Engineer: The target is a DUF1918 domain-containing protein from Streptomyces.

Target sequence: MAFRIGDIVVDARTGKIGQLMGREGPDVQLRPVRGGLEWDCPREAIRAPEPTELLARPAGPPAPRCAVCASIKDQRREAEAQGDVQRMSDAAARMGVHQRQAHAHM

Starting minibinder sequence: MKKEEILKLIKEYGSLIDKIEDQEALVDHLSEIFWLILVFFKLSKESKKELKNIVDRLDSDEQQYQANKMDNKELKKLYKKKFEKYFKEIQ

Computed backbone of the complex, before any changes:
């Protein structure tokens, strides 16, 4: 029993990477990384991804994450934990302005 | 902020999806859109479950890794389709 709901696994029959969403009898339900329809995979056909499959980015340094995006998401998470609906919507509005100004190509 | 104002914000954010080229910023933007829909609007149980999974995937470091494997055009195509579906449901 190596796998839990939410784990990233590989369907060894196809090489597809998916997220384990559930188990029904002999099958598990896997969700594509891009989203979309789940597919059934026999439980014995799932395997752990190789480390390189988890790091399948082009060779080179990881892309840096935008610190402003990260900060605004932290503000959203804090507001949500407090149940503060006004601060939740304020953080959302702030993210929209930031995305338009810093990341959108008009 | 009123629900009507949040709807306008969501619509505006939907229109920005095609204009964001940095993939990590795009993933954060998509996460925000689906989170707004999930949190502020009534949805069927099935829609809530799917949206929760989408937001969780887009927000996690592991999900950022998987989003970075996708071509941006594929990522945009997939999540624009999801956006249209859920935006229609909340109107």
């Amino acid at each position: 029993m190596a796998f839990r709901i939410g784990d990233i696994v590989v369907d060894a029959r196809t090489g597809k990477i998916g997220q384990l969403m559930g188990r029904e009898g002999p099958d598990v339900q896997l969700r594509p990384v891009r989203g979309g329809l789940e597919w059934d995979c026999p439980r014995e056909a799932i395997r752990a991804p190789e480390p390189t499959e988890l790091l399948a980015r082009p060779a080179g340094p990881p892309a840096p994450r935008c610190a402003v995006c990260a900060s605004i998401k932290d503000q959203r998470r804090e507001a949500e934990a407090q149940g503060d609906v006004q601060r939740m919507s304020d953080a959302a509005a702030r993210m929209g302005v930031h995305q338009r100004q810093a990341h959108a190509h008009m | 902020m009123k629900k009507e104002e949040i709807l306008k914000l969501i619509k505006e954010y939907g229109s920005l999806i095609d204009k964001i080229e940095d993939q990590e910023a795009l993933v954060d933007h998509l996460s925000e859109i689906f989170w707004l829909i999930l949190v502020f609007f009534k949805l069927s149980k099935e829609s809530k479950k799917e949206l929760k999974n989408i937001v969780d995937r887009l927000d996690s470091d592991e999900q950022q890794y998987q989003a970075n494997k996708m071509d941006n055009k594929e990522l945009k195509k997939l999540y624009k389709k999801k956006f249209e579906k859920y935006f229609k449901e909340i109107q």

Analyst: Every structure and outcome here is a computed view of the interface, not a laboratory measurement.

Engineer: The first design makes Y13->M in binder helix 1. What does the tyrosine touch, and is the variant predicted to lose affinity?

Analyst: The starting design has no reliable pose, so its contacts are unknown. The variant gains predicted affinity and becomes the reference, the design to beat. Binder M13 rests against target M95 and G96. A flexible, nonpolar side chain probably fits this stretch of helix better than a rigid ring with a hydroxyl.

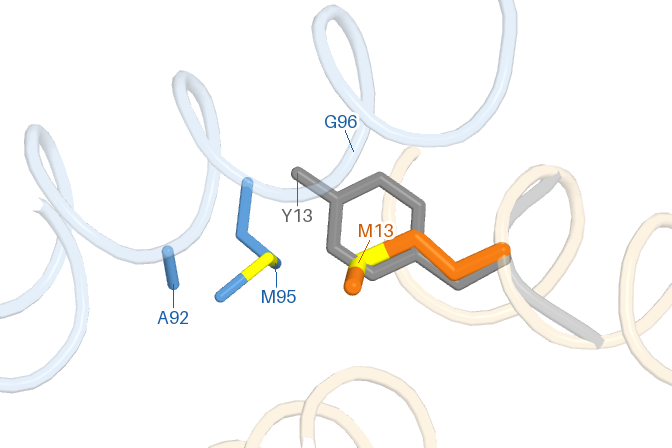
Y13->M beside target A92, M95 and G96, with the old side chain gray, the new one orange and target residues blue. Only one of the repeated predictions is pictured each time, with dashes for its possible hydrogen bonds; some don't hold up in repeat predictions, and the text doesn't count them.

Engineer: Next come E24->Q in helix 2, where the glutamate lies against target R65, and N68->G, in a loop with no steady target contact. Is predicted binding lost?

Analyst: No, it rises greatly, and both substitutions join the reference. The pose shifts, and binder Q24 touches target A63 and R65 while hydrogen bonding to the A63 backbone. An amide can donate such a bond, which a charged glutamate cannot. Binder G68 makes no lasting contact, but glycine may ease the loop's shape, so neither substitution can take the credit alone.

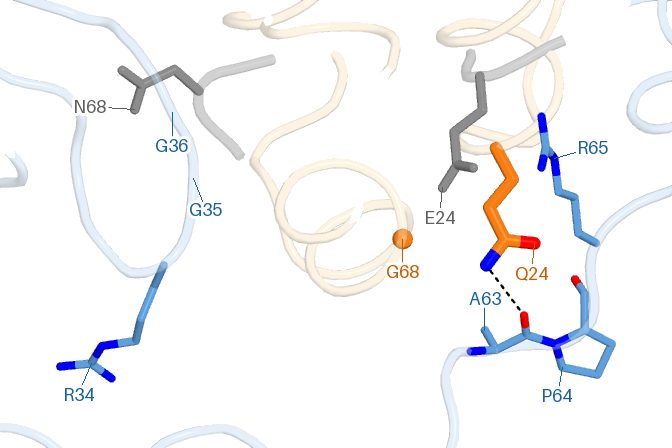
E24->Q and N68->G, with target R34 to G36 and A63 to R65.

Engineer: Binder N72, in helix 5, has no regular partner on the target. Give a verdict on N72->L: tighter, looser or the same in the model?

Analyst: About the same predicted binding, so the reference stays. Leucine finds no partner either, which may be why. The pose moves, binder S31 switches its hydrogen bond from target K73 to R76, and binder L58 and D59 gain polar contacts, all without clear benefit.

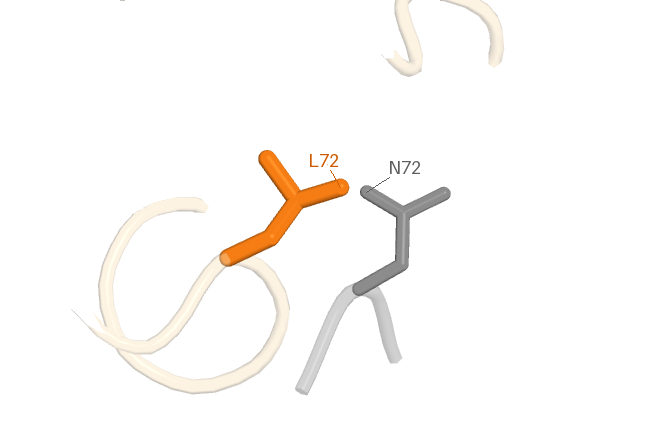
N72->L, with no target residue near enough to draw.

Engineer: Binder S60 is a loop residue, also without steady contact. Does the S60->D variant lose modelled affinity?

Analyst: No, predicted affinity is roughly preserved, and the reference is unchanged. The aspartate only grazes target L37. Binder D59 and D61 gain salt bridges to target R77 and R65, while binder W35 loses its hydrogen bond to target E80.

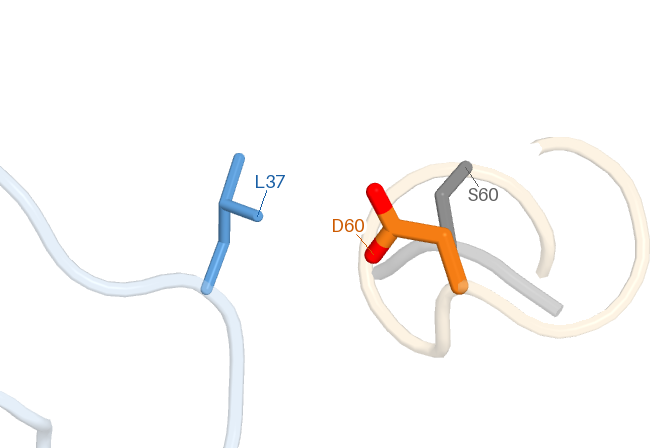
S60->D near target L37.

Engineer: In helix 2, binder H29 leans on target Q99, and in helix 3, binder R57 just brushes target R31. Is predicted binding lost with H29->R plus R57->V?

Analyst: Yes, it declines sharply, and the pair is dropped. The model cannot place this binder with confidence, so there are no new contacts to interpret. This design alone cannot say which substitution does the harm.

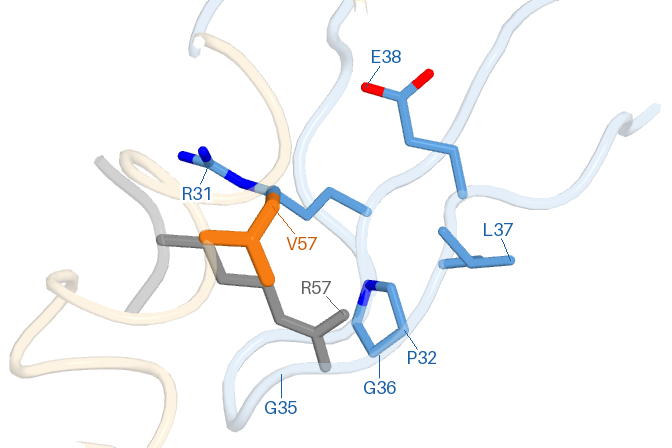
R57->V with target R31, P32 and G35 to E38.

Engineer: Binder L9, in helix 1, sits against target A92 and A93. Is L9->F expected to bind tighter, looser or the same?

Analyst: Much looser in the prediction, so leucine stays. The ring keeps both alanines and reaches target G96, but binder M13 comes off target M95, binder L16 leaves target Q99, and the backbone of binder M1 loses its hydrogen bond to target Q86. New contacts from binder E62 and Y65 do not compensate. The flat alanine surface probably suits leucine's shape, and a ring may disturb how the whole helix lies.

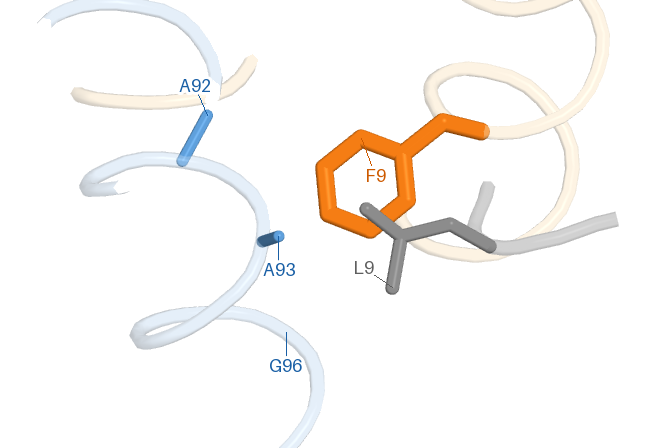
L9->F against target A92, A93 and G96.

Engineer: Now take H29->R alone, replacing the histidine that meets target Q99. Does this variant lose predicted affinity?

Analyst: Yes, a great deal, and again no dependable pose emerges. Histidine stays. Arginine is enough to do the damage without R57->V, whose own effect remains unknown. Its length or positive charge may be hard to accommodate beside this target helix, though no contacts can confirm that.

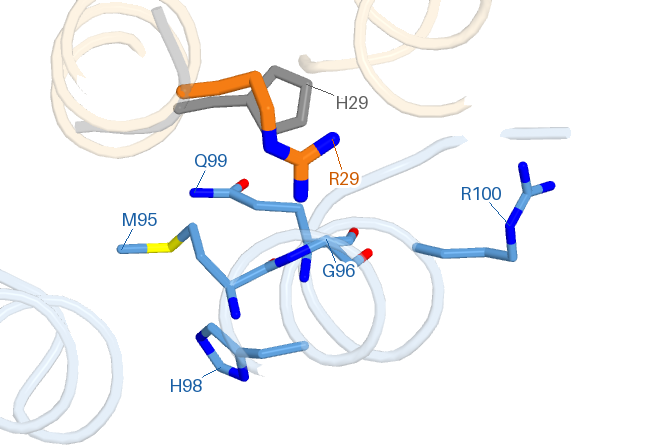
H29->R with target M95, G96, H98, Q99 and R100.

Engineer: Back at binder L9, over target A92 and A93, is modelled binding lost with L9->Y?

Analyst: Yes, predicted binding falls steeply, and the design is set aside. Its placement is too uncertain to read contacts from. As with phenylalanine, I suspect the ring fits poorly where the helices meet.

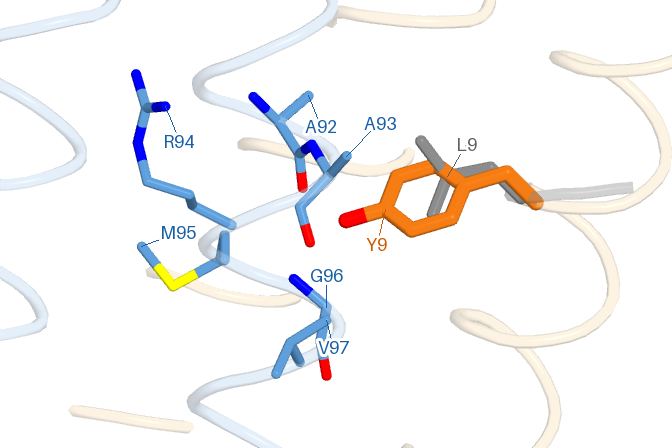
L9->Y beside target residues A92 to V97.

Engineer: Binder I20, in the loop after helix 1, nestles against target Q99 and H103. What is the verdict on I20->H?

Analyst: Looser predicted binding, so isoleucine stays. Histidine still touches target H103 and hydrogen bonds to Q99, but the pose changes. Binder F40 picks up target M88, while binder M1, L9 and M13 lose contacts with target Q86, A93 and M95, respectively. The new hydrogen bond seems a poor trade for isoleucine's nonpolar packing.

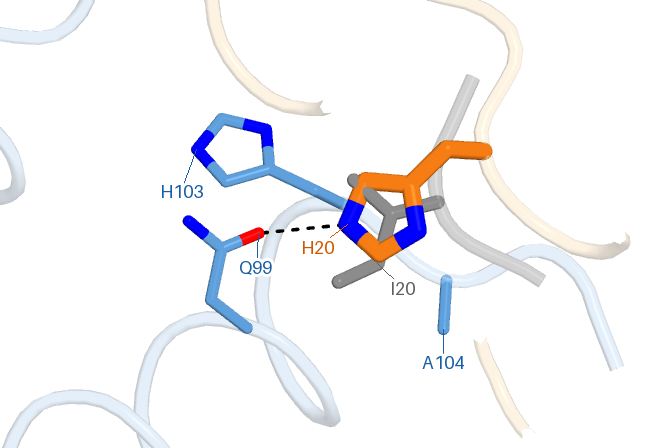
I20->H with target Q99, H103 and A104.

Engineer: L9->W puts tryptophan in place of the leucine on target A92 and A93. Does the variant lose computed affinity?

Analyst: Yes, the predicted loss is large, and the reference holds. Tryptophan lies farther along the target helix, on A93, G96 and V97. The binder M1 bond to target Q86 disappears, as does the binder M13 contact with target M95. Reaching more of the target apparently does not help when neighbors are displaced.

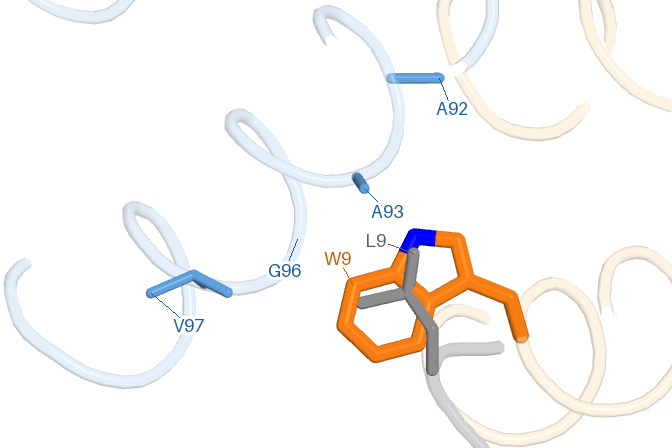
L9->W with target A92, A93, G96 and V97.

Engineer: Is predicted binding lost with I20->Q, at the isoleucine that contacts target Q99 and H103?

Analyst: Yes, it drops a long way, and glutamine is not kept. Like histidine, it hydrogen bonds to target Q99 and touches H103 in a shifted pose. Binder E21 gains a hydrogen bond to target H105, but binder L16 parts from target Q99. Both polar replacements suggest that this spot prefers a branched, nonpolar side chain.

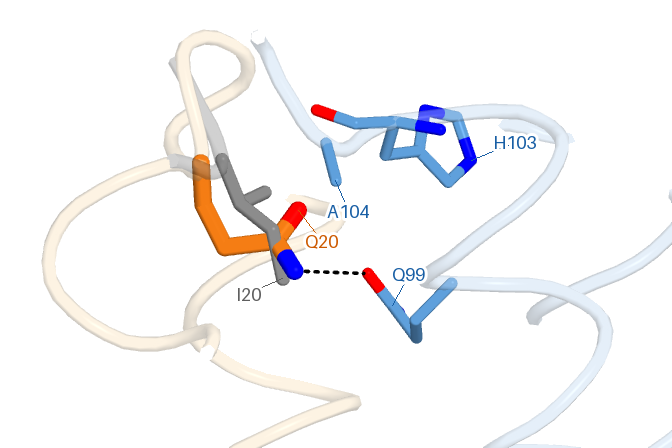
I20->Q with target Q99, H103 and A104.

Engineer: Binder R57 skims target R31, and binder E62, in helix 4, skims target Q19 and V33. With R57->W and E62->K together, is the prediction tighter, looser or the same?

Analyst: About the same, and neither is carried forward. In an altered pose, binder W57 meets target T52, while binder K62 has no steady partner. Binder L58 and D59 gain polar contacts, and binder L16, I20 and W35 each give up an interaction. The gains and losses may offset each other.

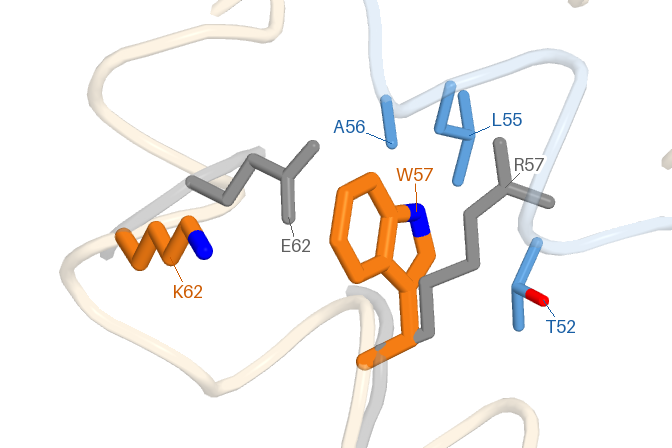
R57->W and E62->K, with target T52, L55 and A56.

Engineer: Binder K49, in helix 3, makes no persistent target contact. Does reversing its charge with K49->E cost predicted affinity?

Analyst: No, it is essentially preserved, and the reference keeps lysine. Glutamate also stays clear of the target, which probably explains the tolerance. Elsewhere, binder Y65 gains a hydrogen bond to the backbone of target A59.

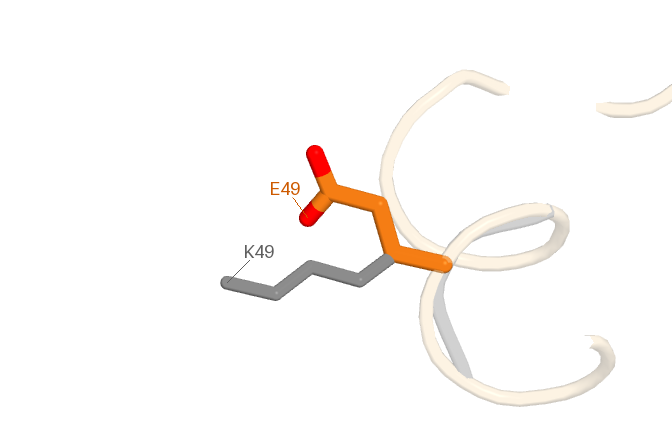
K49->E, with no target residue within drawing range.

Engineer: Binder L16, in helix 1, touches target Q99, R100 and M106. Binder W35, in helix 2, lies on target R76 and M88 and hydrogen bonds to E80. Is modelled binding lost with L16->W plus W35->D?

Analyst: Yes, predicted binding declines heavily, and both are discarded. Binder W16 trades target Q99 for G96, and binder M13 loses target M95. Binder D35 forms a salt bridge with target R76, but gives up M88 and sits near the like charge of target E80. Binder D59 also gains a salt bridge. Crowding, lost packing or repulsion could each contribute, and the two substitutions cannot be separated here.

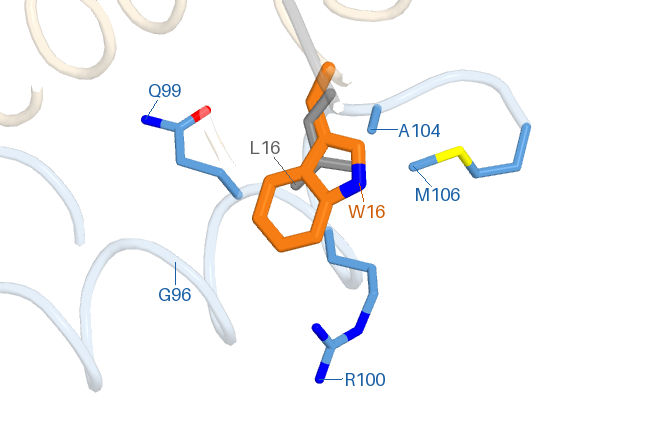
L16->W with target G96, Q99, R100, A104 and M106.

Engineer: Binder S15, in helix 1, has only a glancing contact with target R100. What is your verdict on S15->E?

Analyst: Much the same predicted binding, so serine stays. The glutamate forms no steady contact, despite the prospect of pairing with that arginine. Binder D59 gains a salt bridge to target R77, and binder F40 loses target S89. Position 15 appears to be peripheral.

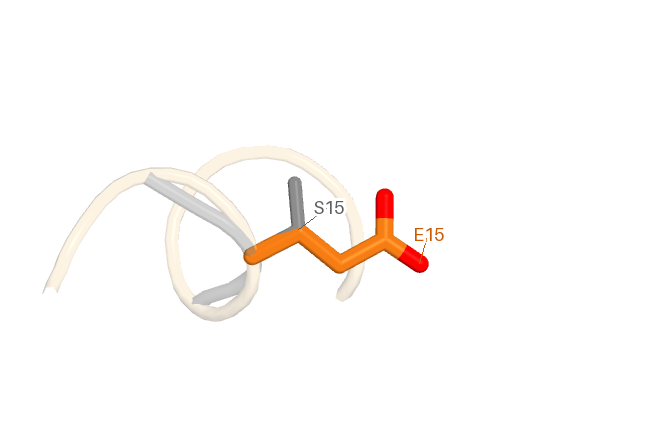
S15->E, with no target residue close enough to show.

Engineer: Does the L9->Q variant lose predicted affinity, with glutamine replacing the leucine against target A92 and A93?

Analyst: Yes, by a wide margin, and leucine remains. Glutamine retains only target A93, and binder M1 loses its backbone bond to target Q86. Glutamine is near leucine in size, so bulk cannot be the whole explanation at this position. The site probably needs both leucine's shape and its nonpolar surface.

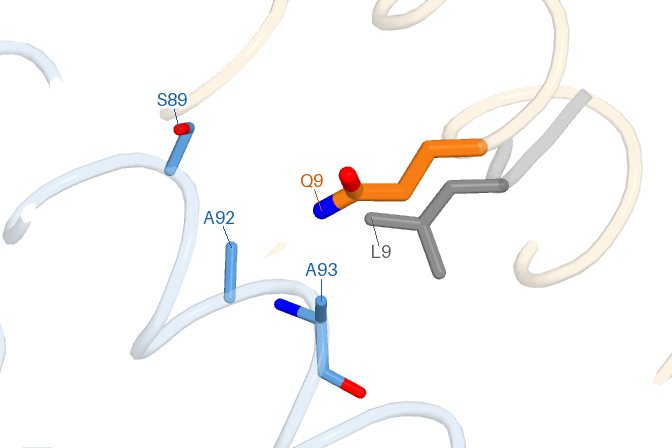
L9->Q with target S89, A92 and A93.

Engineer: Binder M70, in a loop, lightly brushes target G35 and G36. Is computed binding lost with M70->E?

Analyst: No, it is predicted to hold about level, and the reference stands. The pose shifts and the glutamate has no stable contact, suggesting that the methionine contributes little there.

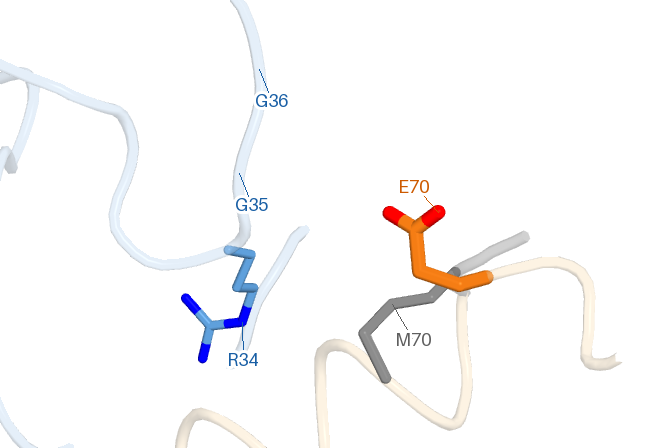
M70->E near target R34, G35 and G36.

Engineer: W35->F replaces the tryptophan that contacts target R76 and M88 and hydrogen bonds to E80. Is predicted binding tighter, looser or the same?

Analyst: Tighter in the model, and this becomes the reference. Phenylalanine gives up the hydrogen bond but fits against target R76, E80 and M88. As the pose adjusts, binder S31 moves its hydrogen bond from target K73 to R76, binder E32 reaches target A92, and the binder L58 backbone bonds to target K73. The smaller ring may let helix 2 settle better while preserving the nonpolar contact that aspartate lacks.

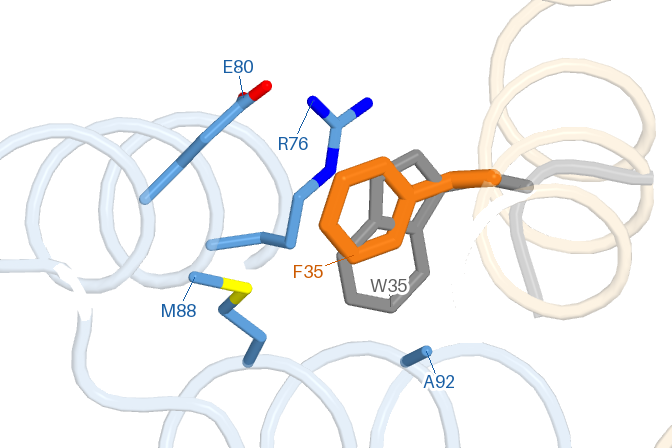
W35->F with target R76, E80, M88 and A92.

Engineer: Which design ranks best overall?

Analyst: The one carrying Y13->M, E24->Q, N68->G and W35->F. It ranks far above the start and has a confidently predicted interface.

Its sequence is: MKKEEILKLIKEMGSLIDKIEDQQALVDHLSEIFFLILVFFKLSKESKKELKNIVDRLDSDEQQYQAGKMDNKELKKLYKKKFEKYFKEIQ

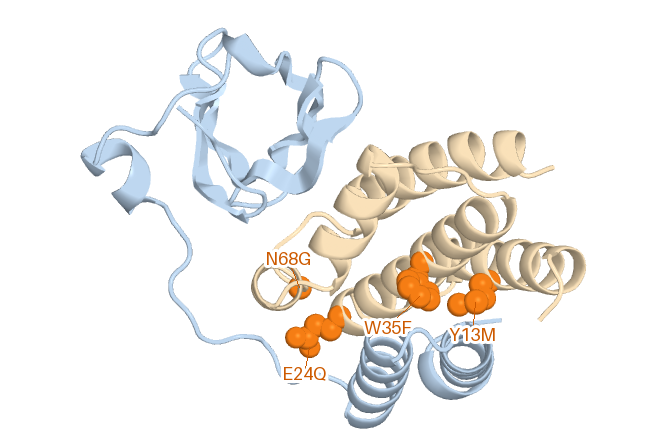
The whole final complex, with the target pale blue, the binder pale orange and side chains that differ from the start as orange spheres.

Engineer: What does this target want from a binder?

Analyst: The predictions favor nonpolar side chains of moderate size along the target helix from A92 to H103. Binder L9 covers target A93, binder M13 covers target M95 and G96, binder L16 meets target Q99 and R100, and binder I20 meets target Q99 and H103. On binder helix 2, they favor histidine over arginine at 29, and phenylalanine at 35 against target R76, E80 and M88.

Polar contacts border that packing. Binder Q24 hydrogen bonds to the target backbone at A63 and R65, although its benefit is seen only together with binder G68. Binder D28, E32 and D59 form salt bridges across target R65, K73 and R76, which suggests keeping them acidic, but no substitution tests that.

The predictions disfavor aromatic rings or glutamine at binder position 9, histidine or glutamine at 20, arginine at 29, and tryptophan at 16 combined with aspartate at 35. Single substitutions at binder positions 15, 49, 60, 70 and 72 make little difference. An added hydrogen bond or salt bridge does not reliably improve predicted binding, especially when it comes at the expense of nonpolar packing.